Antibody variants against bacterial ribosomal protein uS19

The target was the bacterial small ribosomal subunit protein uS19: MGRSIKKGPYVQPVLLKRIQEMNKAGAKKIIKTWSRSSTIFPEFVGHTIAVHDGRKHVPVYITEDMVGHRLGEFAPTRTFRGHSGSKTTAPAASGASAASSTPAAGNKG

The starting antibody Fv, with its heavy chain (HC) and light chain (LC) each numbered sequentially, was: VH: QITLKESGPTLVKPTQTLTLTCTFSGFSSSAIGSGVSWIRQPPGKALEWLALIFRNDRKENNPSLKSRLTVTKDTSKNQVVLTMTNMDPVDTATYYCARIYTSLYFDYWGQGTLVTVSS VL: DIQMTQSPSSLSTSVGDRVTITCRASQGEIIFVAWYQQKPGKAPKLLIYEADKLQSGVASRFSGSGSGTDFTFTISSLQPEDVATYFCQQYLIRPLTFGQGTKLEIK

This is the structural model for those sequences.
Amino acid sequence: MGRSIKKGPYVQPVLLKRIQEMNKAGAKKIIKTWSRSSTIFPEFVGHTIAVHDGRKHVPVYITEDMVGHRLGEFAPTRTFRGHSGSKTTAPAASGASAASSTPAAGNKG
Amino acid sequence: QITLKESGPTLVKPTQTLTLTCTFSGFSSSAIGSGVSWIRQPPGKALEWLALIFRNDRKENNPSLKSRLTVTKDTSKNQVVLTMTNMDPVDTATYYCARIYTSLYFDYWGQGTLVTVSS
Amino acid sequence: DIQMTQSPSSLSTSVGDRVTITCRASQGEIIFVAWYQQKPGKAPKLLIYEADKLQSGVASRFSGSGSGTDFTFTISSLQPEDVATYFCQQYLIRPLTFGQGTKLEIK
């Protein structure tokens, strides 16, 4: 049974609190998070959030039309997707996430 | 294929306002997190970031230029317009527009347009 | 503001040589760095993003590494077409800033 009405969209409380504090202070610091499941709230907009993709934190600049999406959508854990071949944020989905790649001519994925 | 092209005057006088247009194709305003940035390069010098605008009209300007910059877009024409007031000879540079996509590095660039500011 | 300092300012070397260019950020823990190639009279071209990721369509002789504030760009075996100026860029904090460039020539 879905209870989204009761709790609303998930967000890690410390992440939201840190963003709210930064907004009050006008601070321009990096925000690192492992919380890929956090929903992007309006307070996030204008921040760059470094979201862990399973290997390292990748930077996602938050725009208004990302609100309601989850942070993990823009830091995909599986990076091999067609010729985009490298790790990027969603919707630019890319490459294999494997540490090893064929070292032949062409790209490292 | 993604392309961007800058257009506008190549010579302006000091104190005049510069208006440059970036016309782009091959990337849709439907992609969340897509946008265009303006960057300039004085002859023989480093690149300097000027401003950016996303498909949803979110904008940021380099604070070192103190509101001299305005960036706008016309989605129906796939155009982004940079306006820079009170031009000075030190603003002589090649002006580029470039694509951004969810992260603030520039994966596709226009060819650039040289703008000379002189009496 | 984060200043990006490149070294060396210019470099002259031979075809087939390994080329190394460094870029240092004035501050920060996790700096997101991109590397660009700019040939004379042309616009910059993205080679590397996220410090070590190769852009699609870029030759595998180009690579990047580094973390924290120290970043390295490498050409494993210099080719004649690699004559250009190379720039790093940080994209963690606005304003976005670039290194001053490294001019690479073949002697």

All structures and binding effects described here were computed, and none was tested experimentally.

The first trial made HC Phe54His in the starting design, replacing a ring that rested against target Tyr61 and Thr63. The result was a probable impairment, so the start remained the working design. The variant could not be placed reliably on the target, but the smaller, more polar histidine may have covered that surface less well.

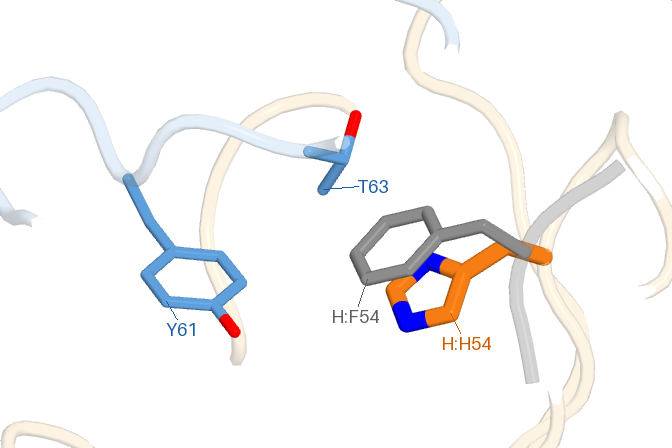
HC Phe54His beside target Tyr61 and Thr63, with the old side chain gray, the new one orange and target residues blue. These views use one predicted model apiece and draw its polar contacts as dashes; the discussion ignores those that don't recur across predictions.

Trial 2 combined HC Ile32Asn + HC Arg58Ser. The isoleucine had nestled against target Asp65, Met66, His69 and Phe74, while the arginine lay along Val45, Tyr61 and Thr63 and formed a salt bridge with Glu64. This variant was expected to bind more weakly than the working design and was dropped. Its position was uncertain, and losing either the hydrophobic side chain or the charge pair could have been responsible.

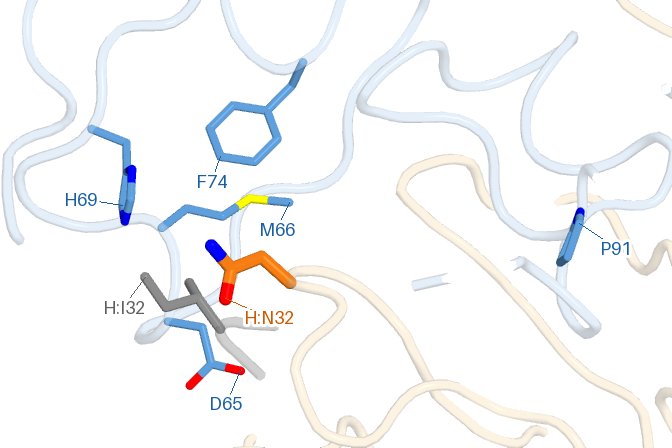
HC Ile32Asn with target Asp65, Met66, His69 and Phe74.

Trial 3 made LC Leu92Asn in the CDR-L3 loop, where leucine touched target Ile30. Placed in the working design, it shifted predicted binding strongly for the better and was kept. Asparagine still touched Ile30, while the antibody moved and HC Thr102 lost contact with target Met66. These contacts did not explain the gain, though a smaller side chain may have let the loop settle more comfortably.

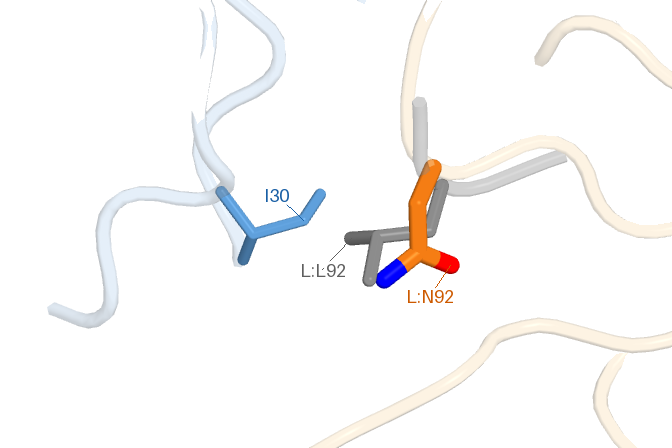
LC Leu92Asn with target Ile30.

In trial 4, HC Gly33Asn added a side chain in CDR-H1, where glycine only grazed target Thr63 and Met66. Modeled binding was diminished, and glycine stayed. Asparagine merely brushed Met66 and Phe74, and in the shifted complex HC Ile32 lost target His69 and LC Glu50 lost target Val58. The added bulk probably displaced useful contacts while offering little in return.

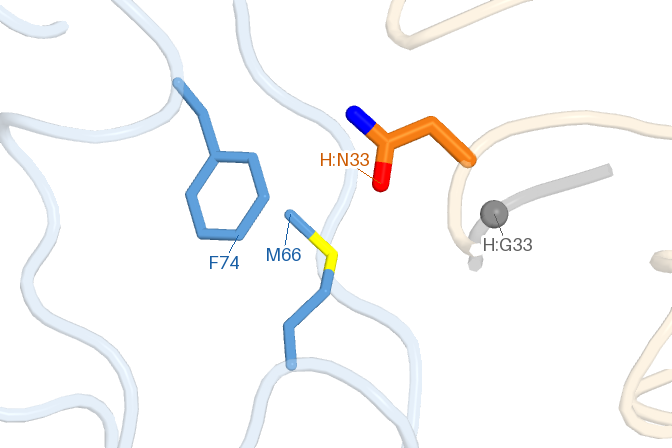
HC Gly33Asn with target Met66 and Phe74.

Trial 5 tried HC Ile32His + HC Asn56Lys + HC Glu60Asn. Ile32 occupied the target patch around Met66 and Phe74, while in CDR-H2 Asn56 and Glu60 hydrogen bonded to target Glu64 and Tyr61, respectively. The prediction was a large impairment, and the set was discarded. No dependable complex emerged, so the cost of a polar ring in that patch could not be separated from that of changing the hydrogen-bonding residues.

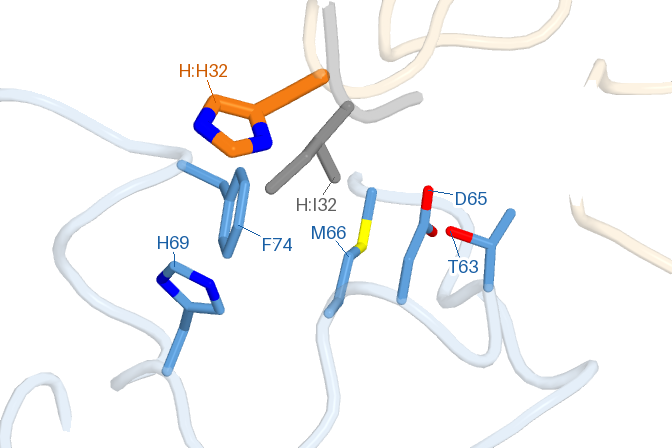
HC Ile32His, overlaid on the earlier pose, with target Asp65, Met66, His69 and Phe74.

Trial 6 joined HC Phe54Val + HC Leu104Ile + LC Phe32Leu. Both HC residues leaned on target Tyr61, and the LC ring lay against target Ile30, Ala50, His57 and Pro59. The variant was expected to bind far more weakly than the working design and was set aside. Its placement was unresolved. All the replacements were hydrophobic, which suggested that size and shape mattered at one or more of these sites.

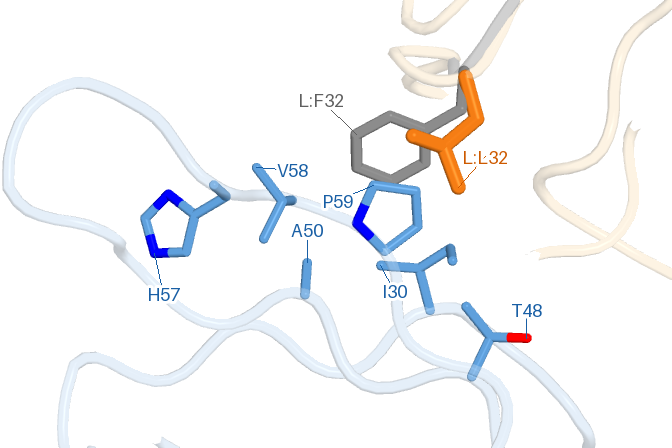
LC Phe32Leu, overlaid on the earlier pose, with target Ile30, Ala50, His57 and Pro59.

Trial 7 introduced HC Ile32Leu + HC Leu104Phe + LC Phe32Glu, at residues that met the target around Met66, Tyr61 and Pro59, respectively. Together they shifted computed binding sharply for the worse and were not kept. There was again no trustworthy structure. Putting a charge against the largely nonpolar Pro59 surface was a plausible cost, but either change of shape could also have contributed.

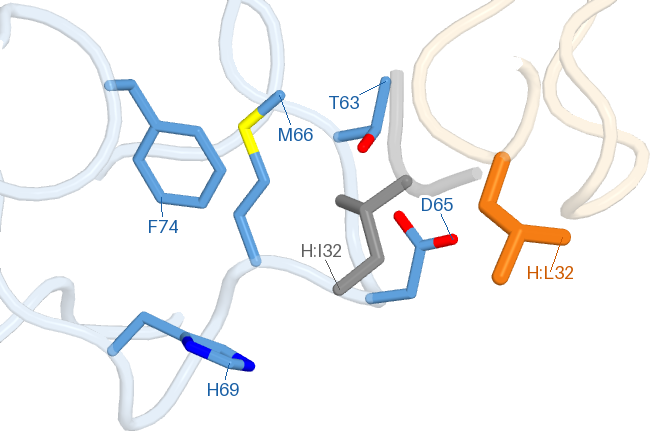
HC Ile32Leu, overlaid on the earlier pose, with target Asp65, Met66, His69 and Phe74.

Trial 8 tested HC Arg55Asn + HC Arg58Gly + LC Phe32Met. The arginines formed salt bridges with target Asp65 and Glu64, respectively, and the phenylalanine covered the Pro59 surface. Predicted binding was diminished, leaving the working design unchanged. Neither new HC residue held a steady contact, and methionine lay against target Lys56 and Pro59. New hydrogen bonds elsewhere, to target Asp65 and Lys56, apparently could not make up for the lost charge pairs and packing.

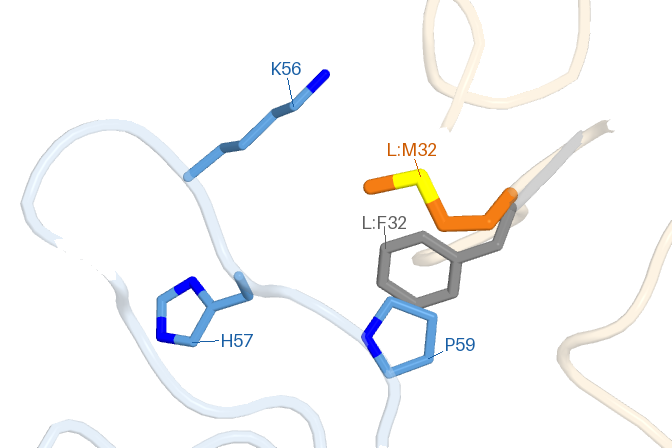
LC Phe32Met with target Lys56, His57 and Pro59, the earlier antibody overlaid on the new pose.

Trial 9 paired HC Asn56Ser + LC Asn92Val. The HC asparagine hydrogen bonded to target Glu64 and touched Asp65, and the LC one touched target Ile30. This was a probable improvement, and both mutations entered the working design. Serine kept its predecessor's contacts and also packed against Glu64, while valine stayed on Ile30. HC Thr102 regained target Met66 as well. A closer overall fit may have helped, though neither mutation was tested alone.

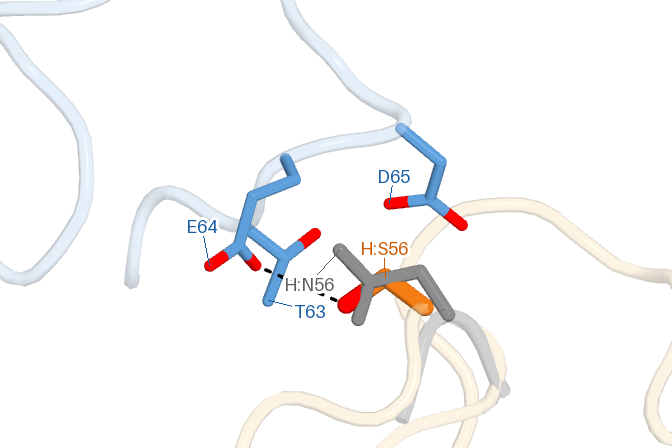
HC Asn56Ser with target Thr63, Glu64 and Asp65, the earlier antibody overlaid on the new pose.

Trial 10 made HC Arg55Lys, at a residue that both touched target Asp65 and paired with its charge. The variant was expected to bind on par with the working design, so arginine stayed. Lysine kept the salt bridge, and the HC Gly33 backbone gained a hydrogen bond to the same aspartate. Arginine's particular shape seemed unnecessary here.

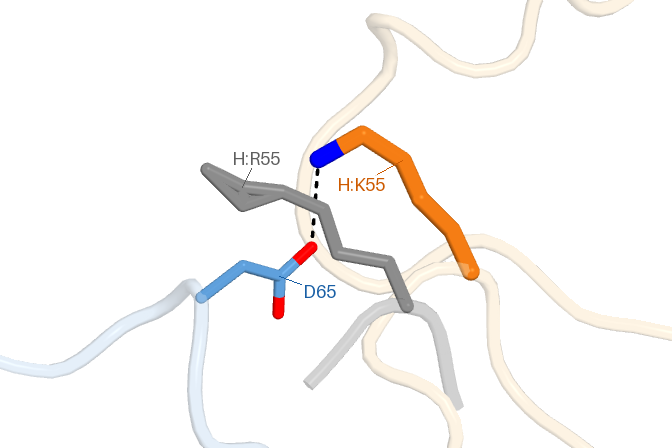
HC Arg55Lys with target Asp65.

Trial 11 made HC Tyr101Leu + LC Glu29Gln, in CDR-H3 and CDR-L1, where neither residue consistently touched the target in the working design. The pair shifted modeled binding unfavorably and was dropped. The replacements made no lasting contact either, so the interface offered no direct explanation. An effect on loop shape or overall charge was possible.

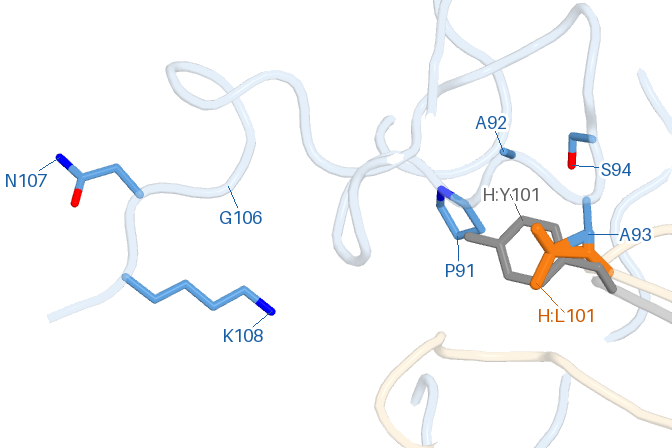
HC Tyr101Leu with target Pro91 to Ser94 and Gly106 to Lys108.

Trial 12 combined LC Lys53Arg + LC Val92Asn + LC Arg94Pro. Lys53 formed a salt bridge with target Asp53, Val92 touched target Ile30, and Arg94 lay on target Tyr61 while hydrogen bonding to the Gly46 backbone. Predicted binding was enhanced, and all three were carried forward. The new arginine kept the salt bridge and packed against target Lys56, despite the nearby positive charges of that lysine and target Arg78. Asparagine added a backbone hydrogen bond to target Thr48, and proline kept the Tyr61 contact without the Gly46 bond. The added contacts or a stiffer CDR-L3 could have helped, but the credit belonged to the set.

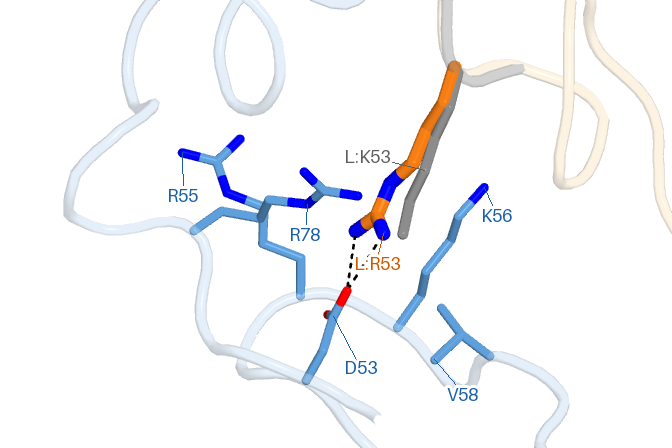
LC Lys53Arg with target Asp53, Lys56 and Arg78, the earlier antibody overlaid on the new pose.

Trial 13, HC Arg55Ser, put a short, neutral side chain in place of the salt-bridge partner of target Asp65. It was a probable wash, and arginine was retained. Serine hydrogen bonded to Asp65, suggesting that a polar contact could serve as well as a charge pair at this site.

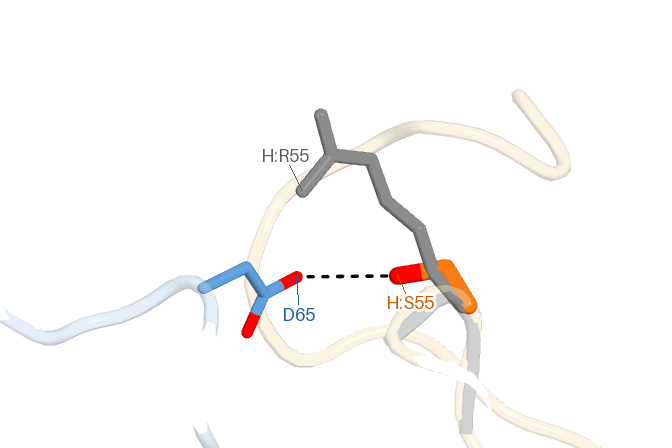
HC Arg55Ser with target Asp65, the earlier antibody overlaid on the new pose.

Trial 14 tried HC Gly33Asp + HC Ser56Phe + LC Ile93Leu. Glycine skimmed target Thr63, Asp65 and Met66, serine hydrogen bonded to Glu64, and isoleucine touched Lys28 and Thr48. The variant was expected to bind far more weakly than the working design and was discarded. Aspartate reached target Phe74, phenylalanine traded the Glu64 bond for a backbone bond to Asp65, and leucine added a contact with Tyr61. Meanwhile HC Ile32 lost target Met66. As in trial 4, a side chain at HC position 33 may have disturbed its neighbor, although here its effect was not isolated.

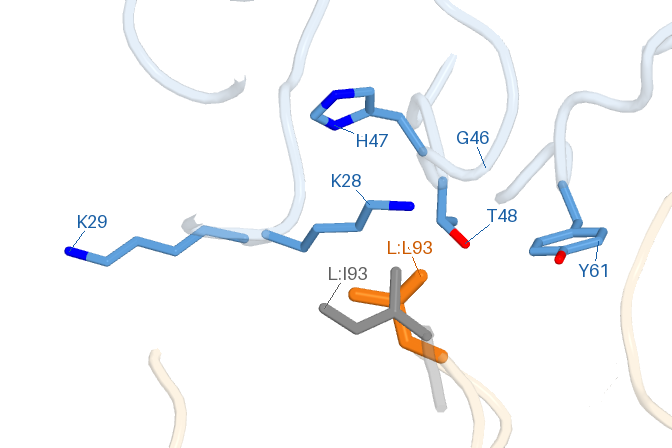
LC Ile93Leu with target Lys28, Thr48 and Tyr61.

Trial 15 made HC Ile32Asn + HC Arg55Asn + HC Ser103Asp. These residues had respectively covered the target's Met66 patch, paired with Asp65 and hydrogen bonded to the Pro59 backbone. The mutations shifted predicted binding heavily for the worse and were not kept. The antibody adopted a different pose, with Asn32 just brushing target Pro76, Asn55 lacking a steady partner, and Asp103 touching target Val58 and pairing with Lys56. The new salt bridge seemed a poor substitute for the original anchors.

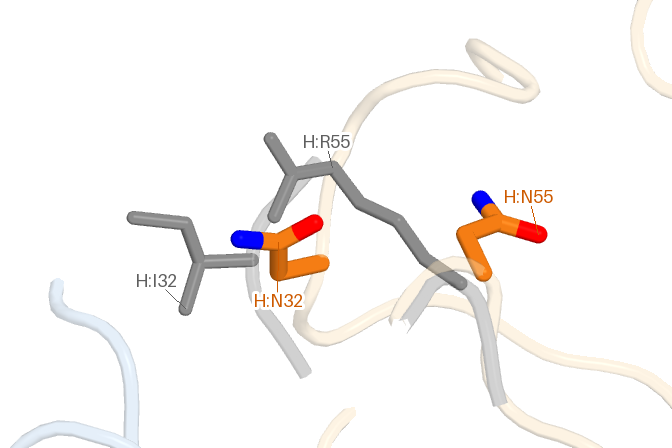
HC Ile32Asn + HC Arg55Asn, with the earlier antibody overlaid on the new pose and no target residue near enough to draw.

The best design overall came from trial 12 and was predicted to bind far better than the start, from which it differed by HC Asn56Ser + LC Lys53Arg + LC Leu92Asn + LC Arg94Pro.

Its sequence was: VH: QITLKESGPTLVKPTQTLTLTCTFSGFSSSAIGSGVSWIRQPPGKALEWLALIFRSDRKENNPSLKSRLTVTKDTSKNQVVLTMTNMDPVDTATYYCARIYTSLYFDYWGQGTLVTVSS VL: DIQMTQSPSSLSTSVGDRVTITCRASQGEIIFVAWYQQKPGKAPKLLIYEADRLQSGVASRFSGSGSGTDFTFTISSLQPEDVATYFCQQYNIPPLTFGQGTKLEIK

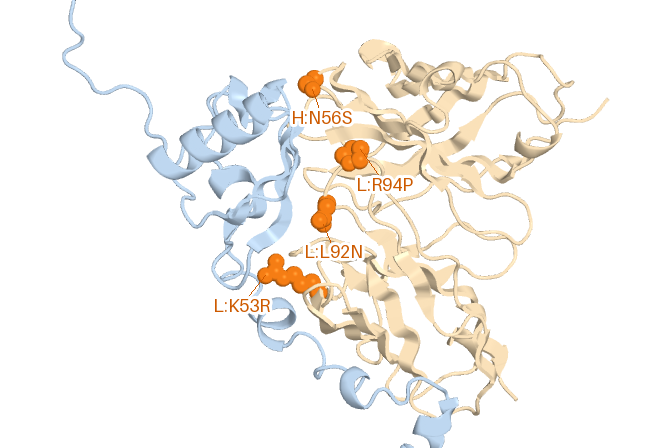
The final complex, with the target pale blue, the antibody pale orange and side chains that differ from the start as orange spheres.

The predictions favored well-fitted hydrophobic side chains on three target surfaces: HC Ile32 at Met66 and Phe74, HC Phe54 and Leu104 at Tyr61, and LC Phe32 and Tyr91 at Pro59. Of these, only HC Phe54 was tested alone, and LC Tyr91 was never changed. Polar contacts surrounded them, with HC Thr102 and Ser103 bonding to the target backbone at Tyr61 and Pro59, HC Glu60 to Tyr61, and HC Ser56 and Arg58 to Glu64. LC Asp52 and Arg53 matched the charges of target Lys56 and Asp53.

At HC position 55, arginine, lysine and serine were about equally acceptable partners for target Asp65. At LC position 92, the predictions strongly preferred asparagine to leucine, while valine there and proline at LC position 94 each appeared in a favorable combination. They argued against adding a side chain at HC Gly33, putting histidine at HC position 54, and combinations that removed HC Arg58 or made the hydrophobic anchors polar or differently shaped.